The target was an RND efflux pump membrane fusion protein barrel-sandwich domain-containing protein from Gammaproteobacteria.

Target sequence: MTRLALVFSTLFLALAGCSDPTPSKTSEKAEPVAVTVAAITEWDYPSTRQLPGIVRPGKRAILSTRVAGTLISVTRTPGDEVATGELLATIDARNIKAAITAAREKIAAAEAAVAQARLDSDRLQRLYQEDLIARVRTERARVKLKELEAQLQAAQSELKAQRTNLSYTRLTSPFDGLVVETLVDSGSFVGPGQPLLVLEERQSMRIDVPVSGDQAASLVQGQTLSVIAGPEDDLYQAQLVSVIPALNDTGTGQRLRLAIDTETPNLSPGQVVSVVVPVAEAKVRNPGSVALPREALIRRGQLTGALVVREPDEASSGDSAVVTLRWIKTSATPASATDLIPVTQGLEVGDRVVLNPSPDLQDGQSVIVETTGADHGKG

Starting minibinder: SLQQEILDLEYQIHQVLDKDTMVNVTEDNDILISVDGKSTERHASNLEHVVEILKEYLEKVKEEARQ

In silico complex, binder last:
């Protein structure tokens, strides 16, 4: 027992005598880390604001007749899909078709009469120029030609009127849509302006946004705007279709109409949404703010910061630079500036910040800059 | 009425163009003008504005026909 304890103590002392060499792995082996940087620029992103918008259904039209007559057919029932220009209903056109035939026959007769009268007038004019007939003969022929030309014009006008009425006997769809309701049956007599069908545009939601004239002035038809909707702030894109003058009393203000082109799974008519609209002029909301690439942002708990590259001064040795962690203050990022963060304090234009810093990169560490001049601060 | 004025303007536009012309106004005051099966769309704030747009269109069509 006692000899075994002494041998163990001697072995323990020998192991303790073999002290762990503590490698000096810090300052002597500090190699510069390669980093990518971007230069900080002025915040030059257009200011935006969120405006309330109301989701509306697609186009809805009440189709009516232009002419009186008996409906021969109504080809559609509620629930049917229709395309633009598709025939929906036909009014009895037999009397109008008969009038067209009669008008064409009258035109043909009048054309023949004008042609003959023109030949006569031209012949008599030549004979008069040769002193072979009295002037009164040429004047009578010219008067007759003009009379017959007026009759031709009247016949042509009648044909035109009847062709217009014929086009009105065919009710066609003005857009791609769904038949919501049929208001009349085949065989019914209908009068001008009487409602026949109700159509609704299919799979098209619109967003109406009340705006002032100043807000509308910076917008261009076809421009894409961001729309935020629903309890989870779903993001949609919508195109500006039109700017509509105000509907109320004095006509002050305007309304934007936006179209959503995608299938719209989670929007309902009457739903209120937020529309991101640029302000008319780039107003400085944050004077002295700078643009920080999102990739350069560092978060530590409630603090935000960035690693700023400090150039070695003339007294520095080597080609490496040193990073400095700067704590910054940011402001709200507009939805239209998703890759940039406005910084109000802690950075200045011309500062160079590390992009995608390694979690290991620390304040005061030496770095080698691999890329310069990449301008992530401009949209 | 404004509806009758719209119908009268449609008829006049049809007469000037001498083509299949239809004017449909939606419940939201969209103006759908079809000429020989080709459709164009305009937007209005109310029926009075619809009438104004159609009057402007009629004058445009009349001027083009004189050329």
């Amino acid at each position: 027992m006692t000899r075994l304890a002494l041998v163990f103590s001697t072995l323990f002392l020998a192991l303790a005598g073999c002290s762990d060499p503590t490698p000096s792995k810090t300052s002597e082996k500090a190699e510069p880390v390669a980093v990518t940087v971007a230069a900080i620029t002025e915040w030059d992103y257009p200011s935006t604001r969120q405006l309330p918008g109301i989701v509306r259904p697609g186009k809805r039209a009440i189709l009516s007749t232009r002419v009186a007559g008996t409906l021969i057919s109504v080809t559609r029932t509620p629930g049917d899909e229709v395309a633009t220009g598709e025939l929906l209903a036909t009014i009895d056109a037999r009397n109008i078709k008969a009038a067209i035939t009669a008008a064409r026959e009258k035109i043909a007769a009048a054309e023949a009469a004008v042609a003959q009268a023109r030949l006569d007038s031209d012949r008599l004019q030549r004979l008069y120029q040769e002193d072979l007939i009295a002037r009164v003969r040429t004047e009578r022929a010219r008067v007759k030609l003009k009379e017959l030309e007026a009759q031709l014009q009247a016949a042509q006008s009648e044909l035109k009127a009847q062709r217009t009425n014929l086009s009105y006997t065919r009710l066609t769809s003005p857009f791609d849509g769904l038949v919501v309701e049929t208001l009349v049956d085949s065989g019914s007599f209908v009068g001008p302006g009487q409602p026949l069908l109700v159509l609704e545009e299919r799979q098209s939601m619109r967003i109406d946004v009340p705006v002032s004239g100043d807000q509308a002035a910076s917008l261009v038809q076809g421009q894409t705007l961001s729309v935020i909707a629903g309890p989870e702030d779903d993001l949609y894109q919508a195109q500006l279709v039109s700017v509509i003058p105000a509907l109320n009393d004095t006509g002050t203000g305007q309304r934007l109409r936006l179209a959503i082109d995608t299938e719209t799974p989670n929007l309902s008519p009457g739903q209120v949404v937020s529309v991101v609209v640029p302000v008319a002029e780039a107003k400085v909301r944050n004077p002295g703010s700078v643009a920080l690439p999102r990739e350069a942002l560092i978060r530590r708990g409630q603090l935000t910061g960035a690693l700023v590259v400090r150039e070695p001064d003339e007294a520095s040795s080597g080609d490496s630079a040193v990073v400095t962690l700067r704590w910054i203050k940011t402001s709200a990022t507009p939805a239209s500036a998703t890759d940039l963060i406005p910084v109000t304090q802690g950075l200045e234009v011309g500062d160079r910040v590390v992009l995608n810093p390694s979690p290991d990169l620390q304040d005061g560490q030496s770095v080698i800059v691999e890329t310069t001049g990449a301008d992530h601060g401009k949209g | 009425s404004l509806q009758q004025e719209i119908l009268d303007l449609e008829y006049q536009i049809h007469q000037v163009l001498d083509k299949d012309t239809m004017v449909n106004v939606t419940e939201d005051n969209d103006i759908l003008i079809s000429v020989d099966g080709k459709s164009t769309e305009r937007h209005a704030s109310n029926l009075e504005h619809v009438v104004e747009i159609l009057k402007e269109y009629l004058e445009k069509v009349k001027e083009e026909a004189r050329q």

All structures and outcomes here were computed rather than measured, and real binding may differ.

The first design carried D18F, and in silico its affinity fell far below that of the starting baseline. In a binder loop, Asp18 had rested against the target's Lys160 and formed a salt bridge with its Arg163. With phenylalanine, the binder could not be placed reliably. An uncharged ring cannot pair with arginine as a carboxylate does, which probably contributed to the loss.

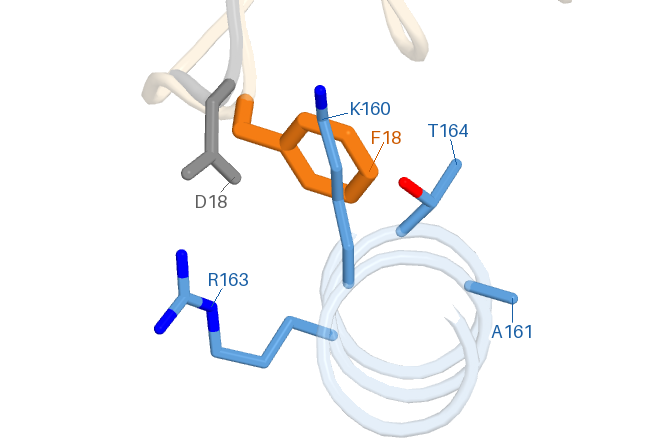
D18F, overlaid on the earlier design's pose near target Lys160, Arg163 and Thr164, with the old side chain gray, the new one orange and target residues blue. Throughout, dashed lines are the polar contacts of just the one model drawn; some don't hold up in repeat predictions, and the text doesn't count them.

When H14L was introduced into the baseline, predicted binding declined sharply. His14, on the binder's first helix, had hydrogen-bonded to target Thr164 and Ser167 while lying against Thr164 and Tyr168. The variant yielded no trustworthy complex. Leucine offers bulk but no side-chain hydrogen bonds, so it likely suited this hydroxyl-rich target helix poorly.

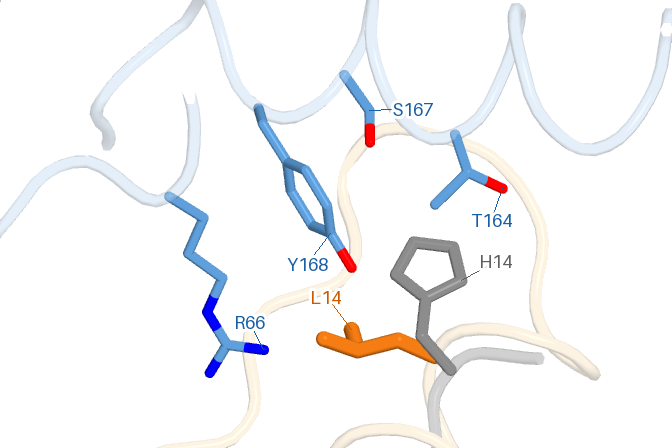
H14L beside target Arg66, Thr164, Ser167 and Tyr168.

Together, the D20P and S45A mutations boosted predicted affinity, and both entered the baseline. Binder loop residue Asp20 had only grazed target Ser167, whereas proline settled against it and may also have stiffened the loop. In another loop, Ser45 had leaned on target Pro245, while alanine only brushed Ile244 and Pro245.

Elsewhere, binder Leu7 met target Arg66, binder Asp28 gained a backbone hydrogen bond with target Arg257, and binder Ser39 bonded to the backbone of target Pro174. The binder's His14 lost its hydrogen bond to target Thr164. Neither mutation was tried alone, so the credit could not be divided.

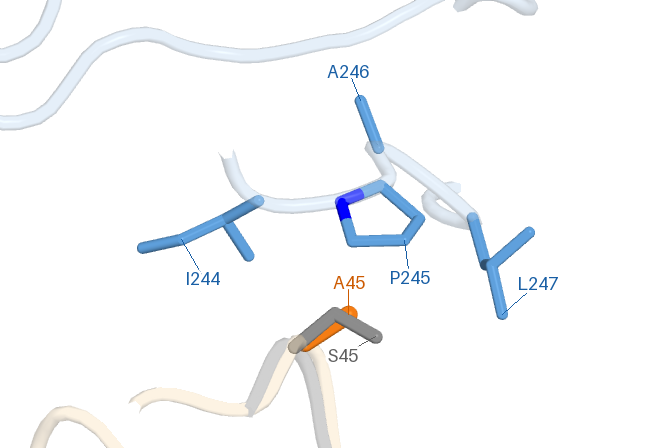
S45A beside target Ile244, Pro245, Ala246 and Leu247.

Once S39T was in the sequence, computed affinity was higher, and the mutation was carried forward. On the binder's third strand, threonine preserved serine's hydrogen bond to the backbone of target Pro174 and added packing against that residue. Its extra methyl group plausibly supplied nonpolar contact without sacrificing the useful hydroxyl.

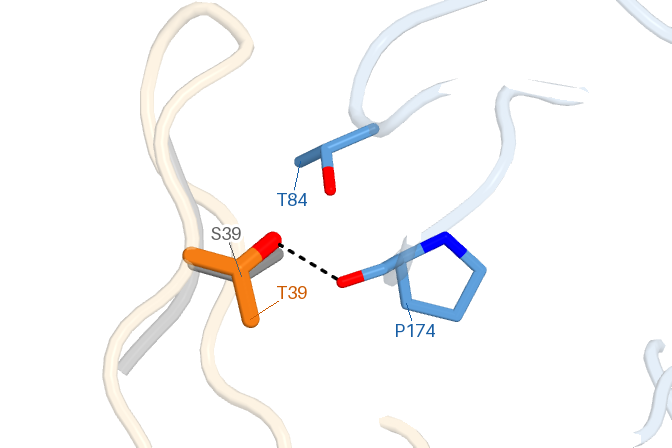
S39T beside target Thr84 and Pro174.

The next mutation, H49F, was predicted to be roughly affinity-neutral and was not kept. His49, on the binder's second helix, had contacted target Pro245, whereas phenylalanine lay against Ala246 and Leu247. Binder His43 also gained a hydrogen bond to target Ser242. One set of contacts seems to have been traded for another of similar value.

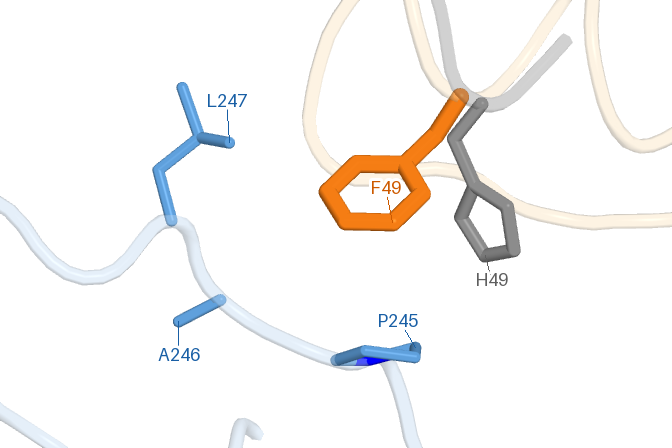
H49F beside target Pro245, Ala246 and Leu247.

The design combining V23M and A45R showed a steep decline in modelled affinity relative to the baseline. Val23, on the binder's first strand, had made a backbone hydrogen bond with target Arg66, which methionine scarcely reached. Binder Ala45 had lightly touched target Ile244, Pro245 and Leu247, while arginine found no lasting partner.

Binder Glu27 gained contact with target Ile62, but binder Glu10 lost its hydrogen bond and packing with target Tyr168, and binder Gln15 no longer packed against target Lys160. Losing a strand-favoring valine or placing a charge beside a nonpolar patch could each have shifted the binder.

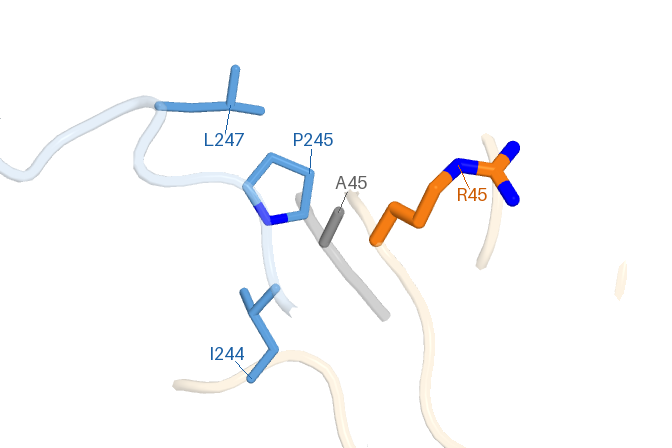
A45R beside target Ile244, Pro245 and Leu247.

When E10D and A44P were introduced, predicted binding dropped greatly. Glu10, on the binder's first helix, had packed against target Arg66 and Tyr168, forming a salt bridge with the former and a hydrogen bond with the latter. Ala44, on the third strand, had just skimmed target Ile244. No dependable bound arrangement emerged. Aspartate may have been too short for glutamate's partners, and proline, lacking a backbone amide hydrogen, may have disrupted the strand.

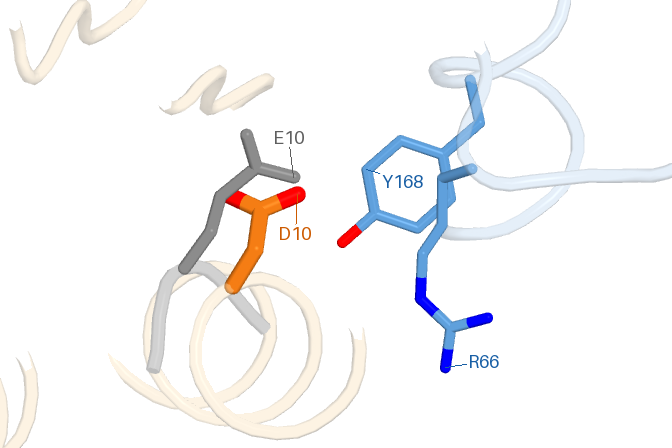
E10D beside target Arg66 and Tyr168.

The E27D and G37L mutations together severely compromised expected affinity. Binder loop residue Glu27 had held target Arg60 through packing, a salt bridge and a hydrogen bond between their backbones. Gly37, in another loop, had minimal contact with target Thr84 and Gly85. The variant's placement was too uncertain to read. The shorter acid might have fitted Arg60 less well, or leucine might have strained a turn that relied on glycine's flexibility.

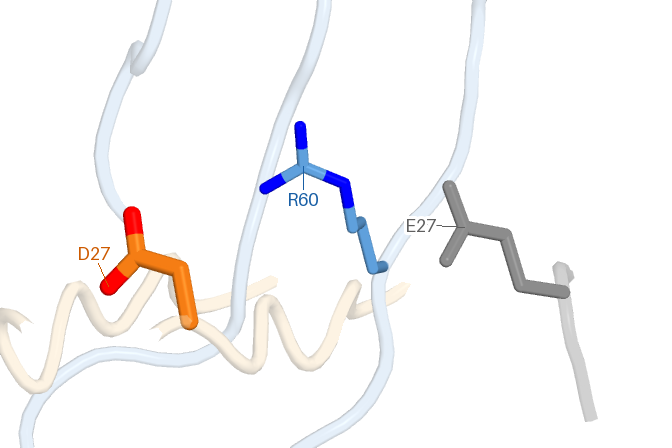
E27D, overlaid on the earlier design's pose beside target Arg60.

With T26K and S34V in the sequence, computed affinity was far lower. Thr26, on the binder's first strand, had nestled against target Lys59 and Arg60, while Ser34, on the second, had hardly met target Pro174. The variant had no convincing position on the target. Repulsion between the new lysine and those basic residues was a plausible cause, though this design did not isolate it.

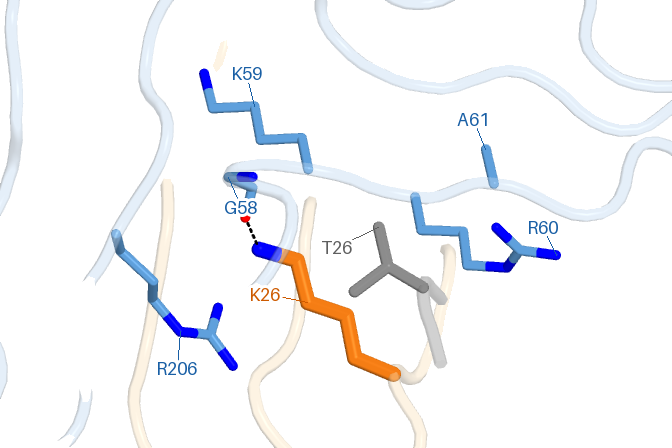
T26K beside target Lys59, Arg60, Ala61 and Arg206.

The pair E27L and L32I was predicted to be affinity-reducing. In the binder's loop, Leu27 kept the backbone hydrogen bond and packing with target Arg60 and reached Ile62, but gave up the salt bridge. On the second strand, Ile32 contacted target Lys59, Pro174 and Phe175, as leucine had. Farther away, binder Leu7 lost contact with target Arg66, and target Ser167 lost its hydrogen bond with binder His14 and its packing with binder Pro20. The added nonpolar contact apparently did not repay these losses, although isoleucine's different branching may also have mattered.

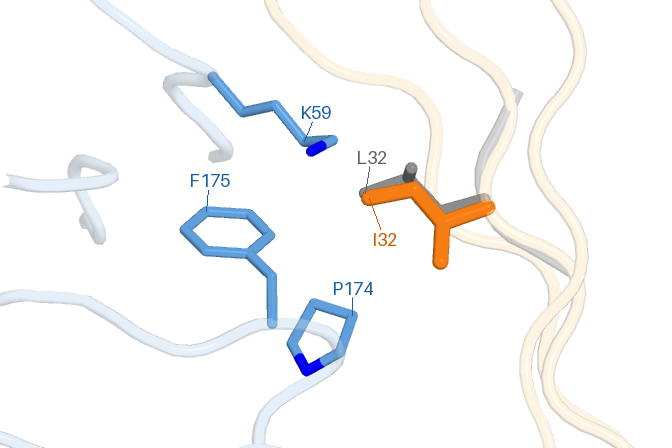
L32I beside target Lys59, Pro174 and Phe175.

In silico, the design with Y11F and N24Y lost affinity relative to the baseline. On the binder's first helix, Tyr11 had touched target Thr164, and phenylalanine added Ala161 and Tyr168. On the first strand, Asn24 had touched target Leu63, and tyrosine added Pro174. The contacts did not explain the decline, a reminder that broader packing need not improve a prediction.

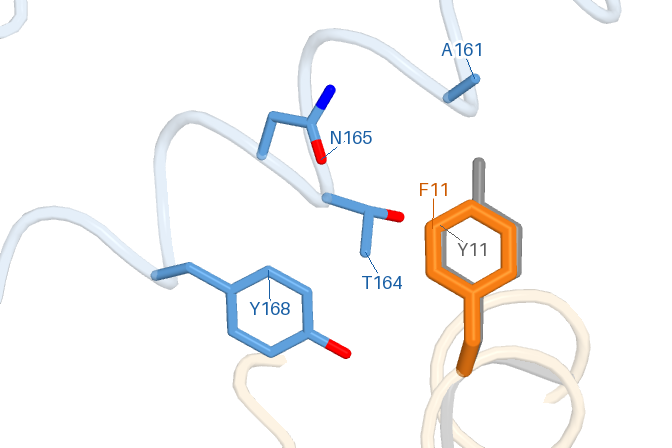
Y11F beside target Ala161, Thr164, Asn165 and Tyr168.

When E10P was introduced, modelled binding weakened drastically, and no reliable complex remained. Proline removed the carboxylate that had engaged target Arg66 and Tyr168, and probably distorted the binder's first helix as well. Along with the earlier design containing aspartate here, this suggested that glutamate's reach and comfort in a helix could matter alongside its charge.

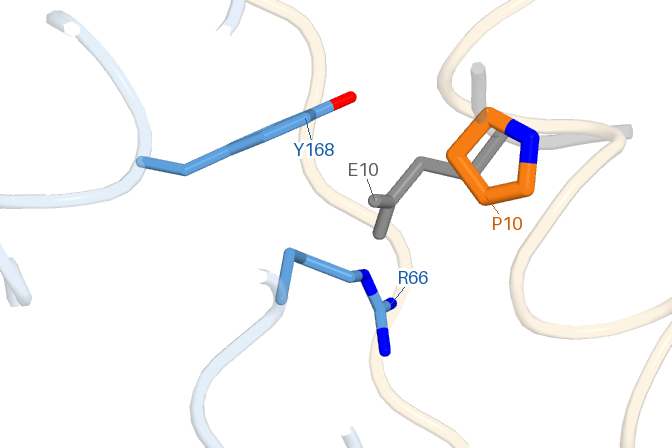
E10P beside target Arg66 and Tyr168.

Combined, the S34V and G37H mutations compromised predicted affinity. Valine on the binder's second strand turned serine's glancing contact with target Pro174 into packing, while histidine in the loop, like glycine, only brushed target Thr84 and Gly85. These contacts offered no clear cause. Both designs replacing Gly37 fared poorly, consistent with a loop that needed glycine, but so did both containing Val34, and neither position was varied alone.

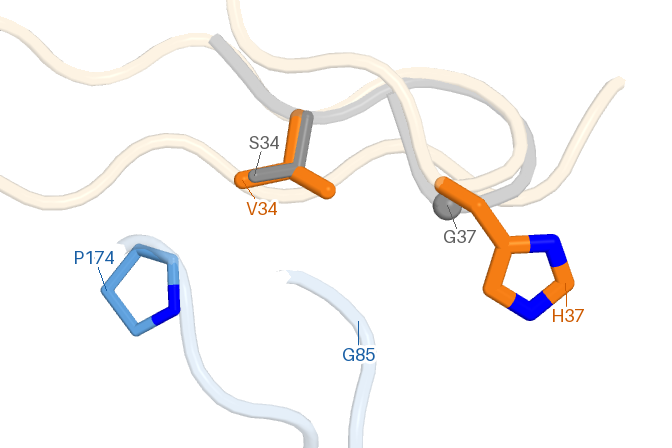
G37H and S34V beside target Gly85 and Pro174.

Once D30Y was in place, expected affinity was lower. Asp30, on the binder's second strand, had lain against target Lys59 and formed salt bridges with Arg206 and Arg257. Tyrosine retained only the Lys59 contact. Binder Asp28 also lost its salt bridge with target Arg56, and binder Glu41 its packing against target Lys59. Removing the charge appeared to loosen the surrounding network.

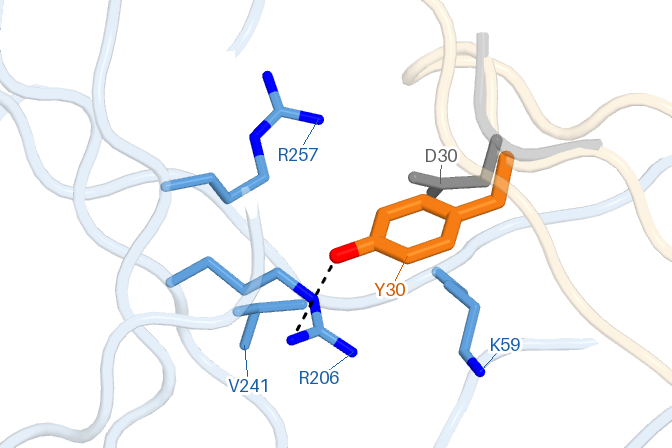
D30Y beside target Lys59, Arg206, Val241 and Arg257.

The best design overall carried D20P, S45A and S39T. It had a confidently modelled interface and was predicted to bind far better than the starting minibinder.

Final sequence: SLQQEILDLEYQIHQVLDKPTMVNVTEDNDILISVDGKTTERHAANLEHVVEILKEYLEKVKEEARQ

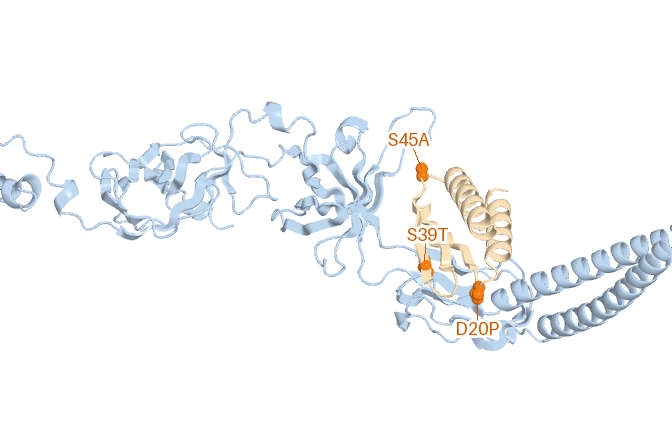
The final complex, with the target pale blue, the binder pale orange and the side chains from D20P, S39T and S45A as orange spheres.

Overall, the predictions favored a binder that met this target's basic residues with acids: Glu10 for target Arg66, Asp18 for Arg163, Glu27 for Arg60, Glu41 for Lys59, and Asp28 and Asp30 for the cluster of Arg56, Arg206 and Arg257. Along the target helix bearing Thr164, Ser167 and Tyr168, they favored a side chain that both packed and hydrogen-bonded, as binder His14 did. Beside target Pro174, binder Leu32 supplied nonpolar packing and Thr39 offered a hydroxyl with a little extra bulk. The compact binder loop residues Pro20 and Ala45 were favored as a pair.

The predictions argued against trading the binder's salt bridges or His14's hydrogen bonding for hydrophobic bulk, and against proline at position 10. Less certainly, because those mutations came in pairs, they also discouraged shortening the interface glutamates, replacing Val23 or Gly37, and placing positive charge at binder positions 26 or 45.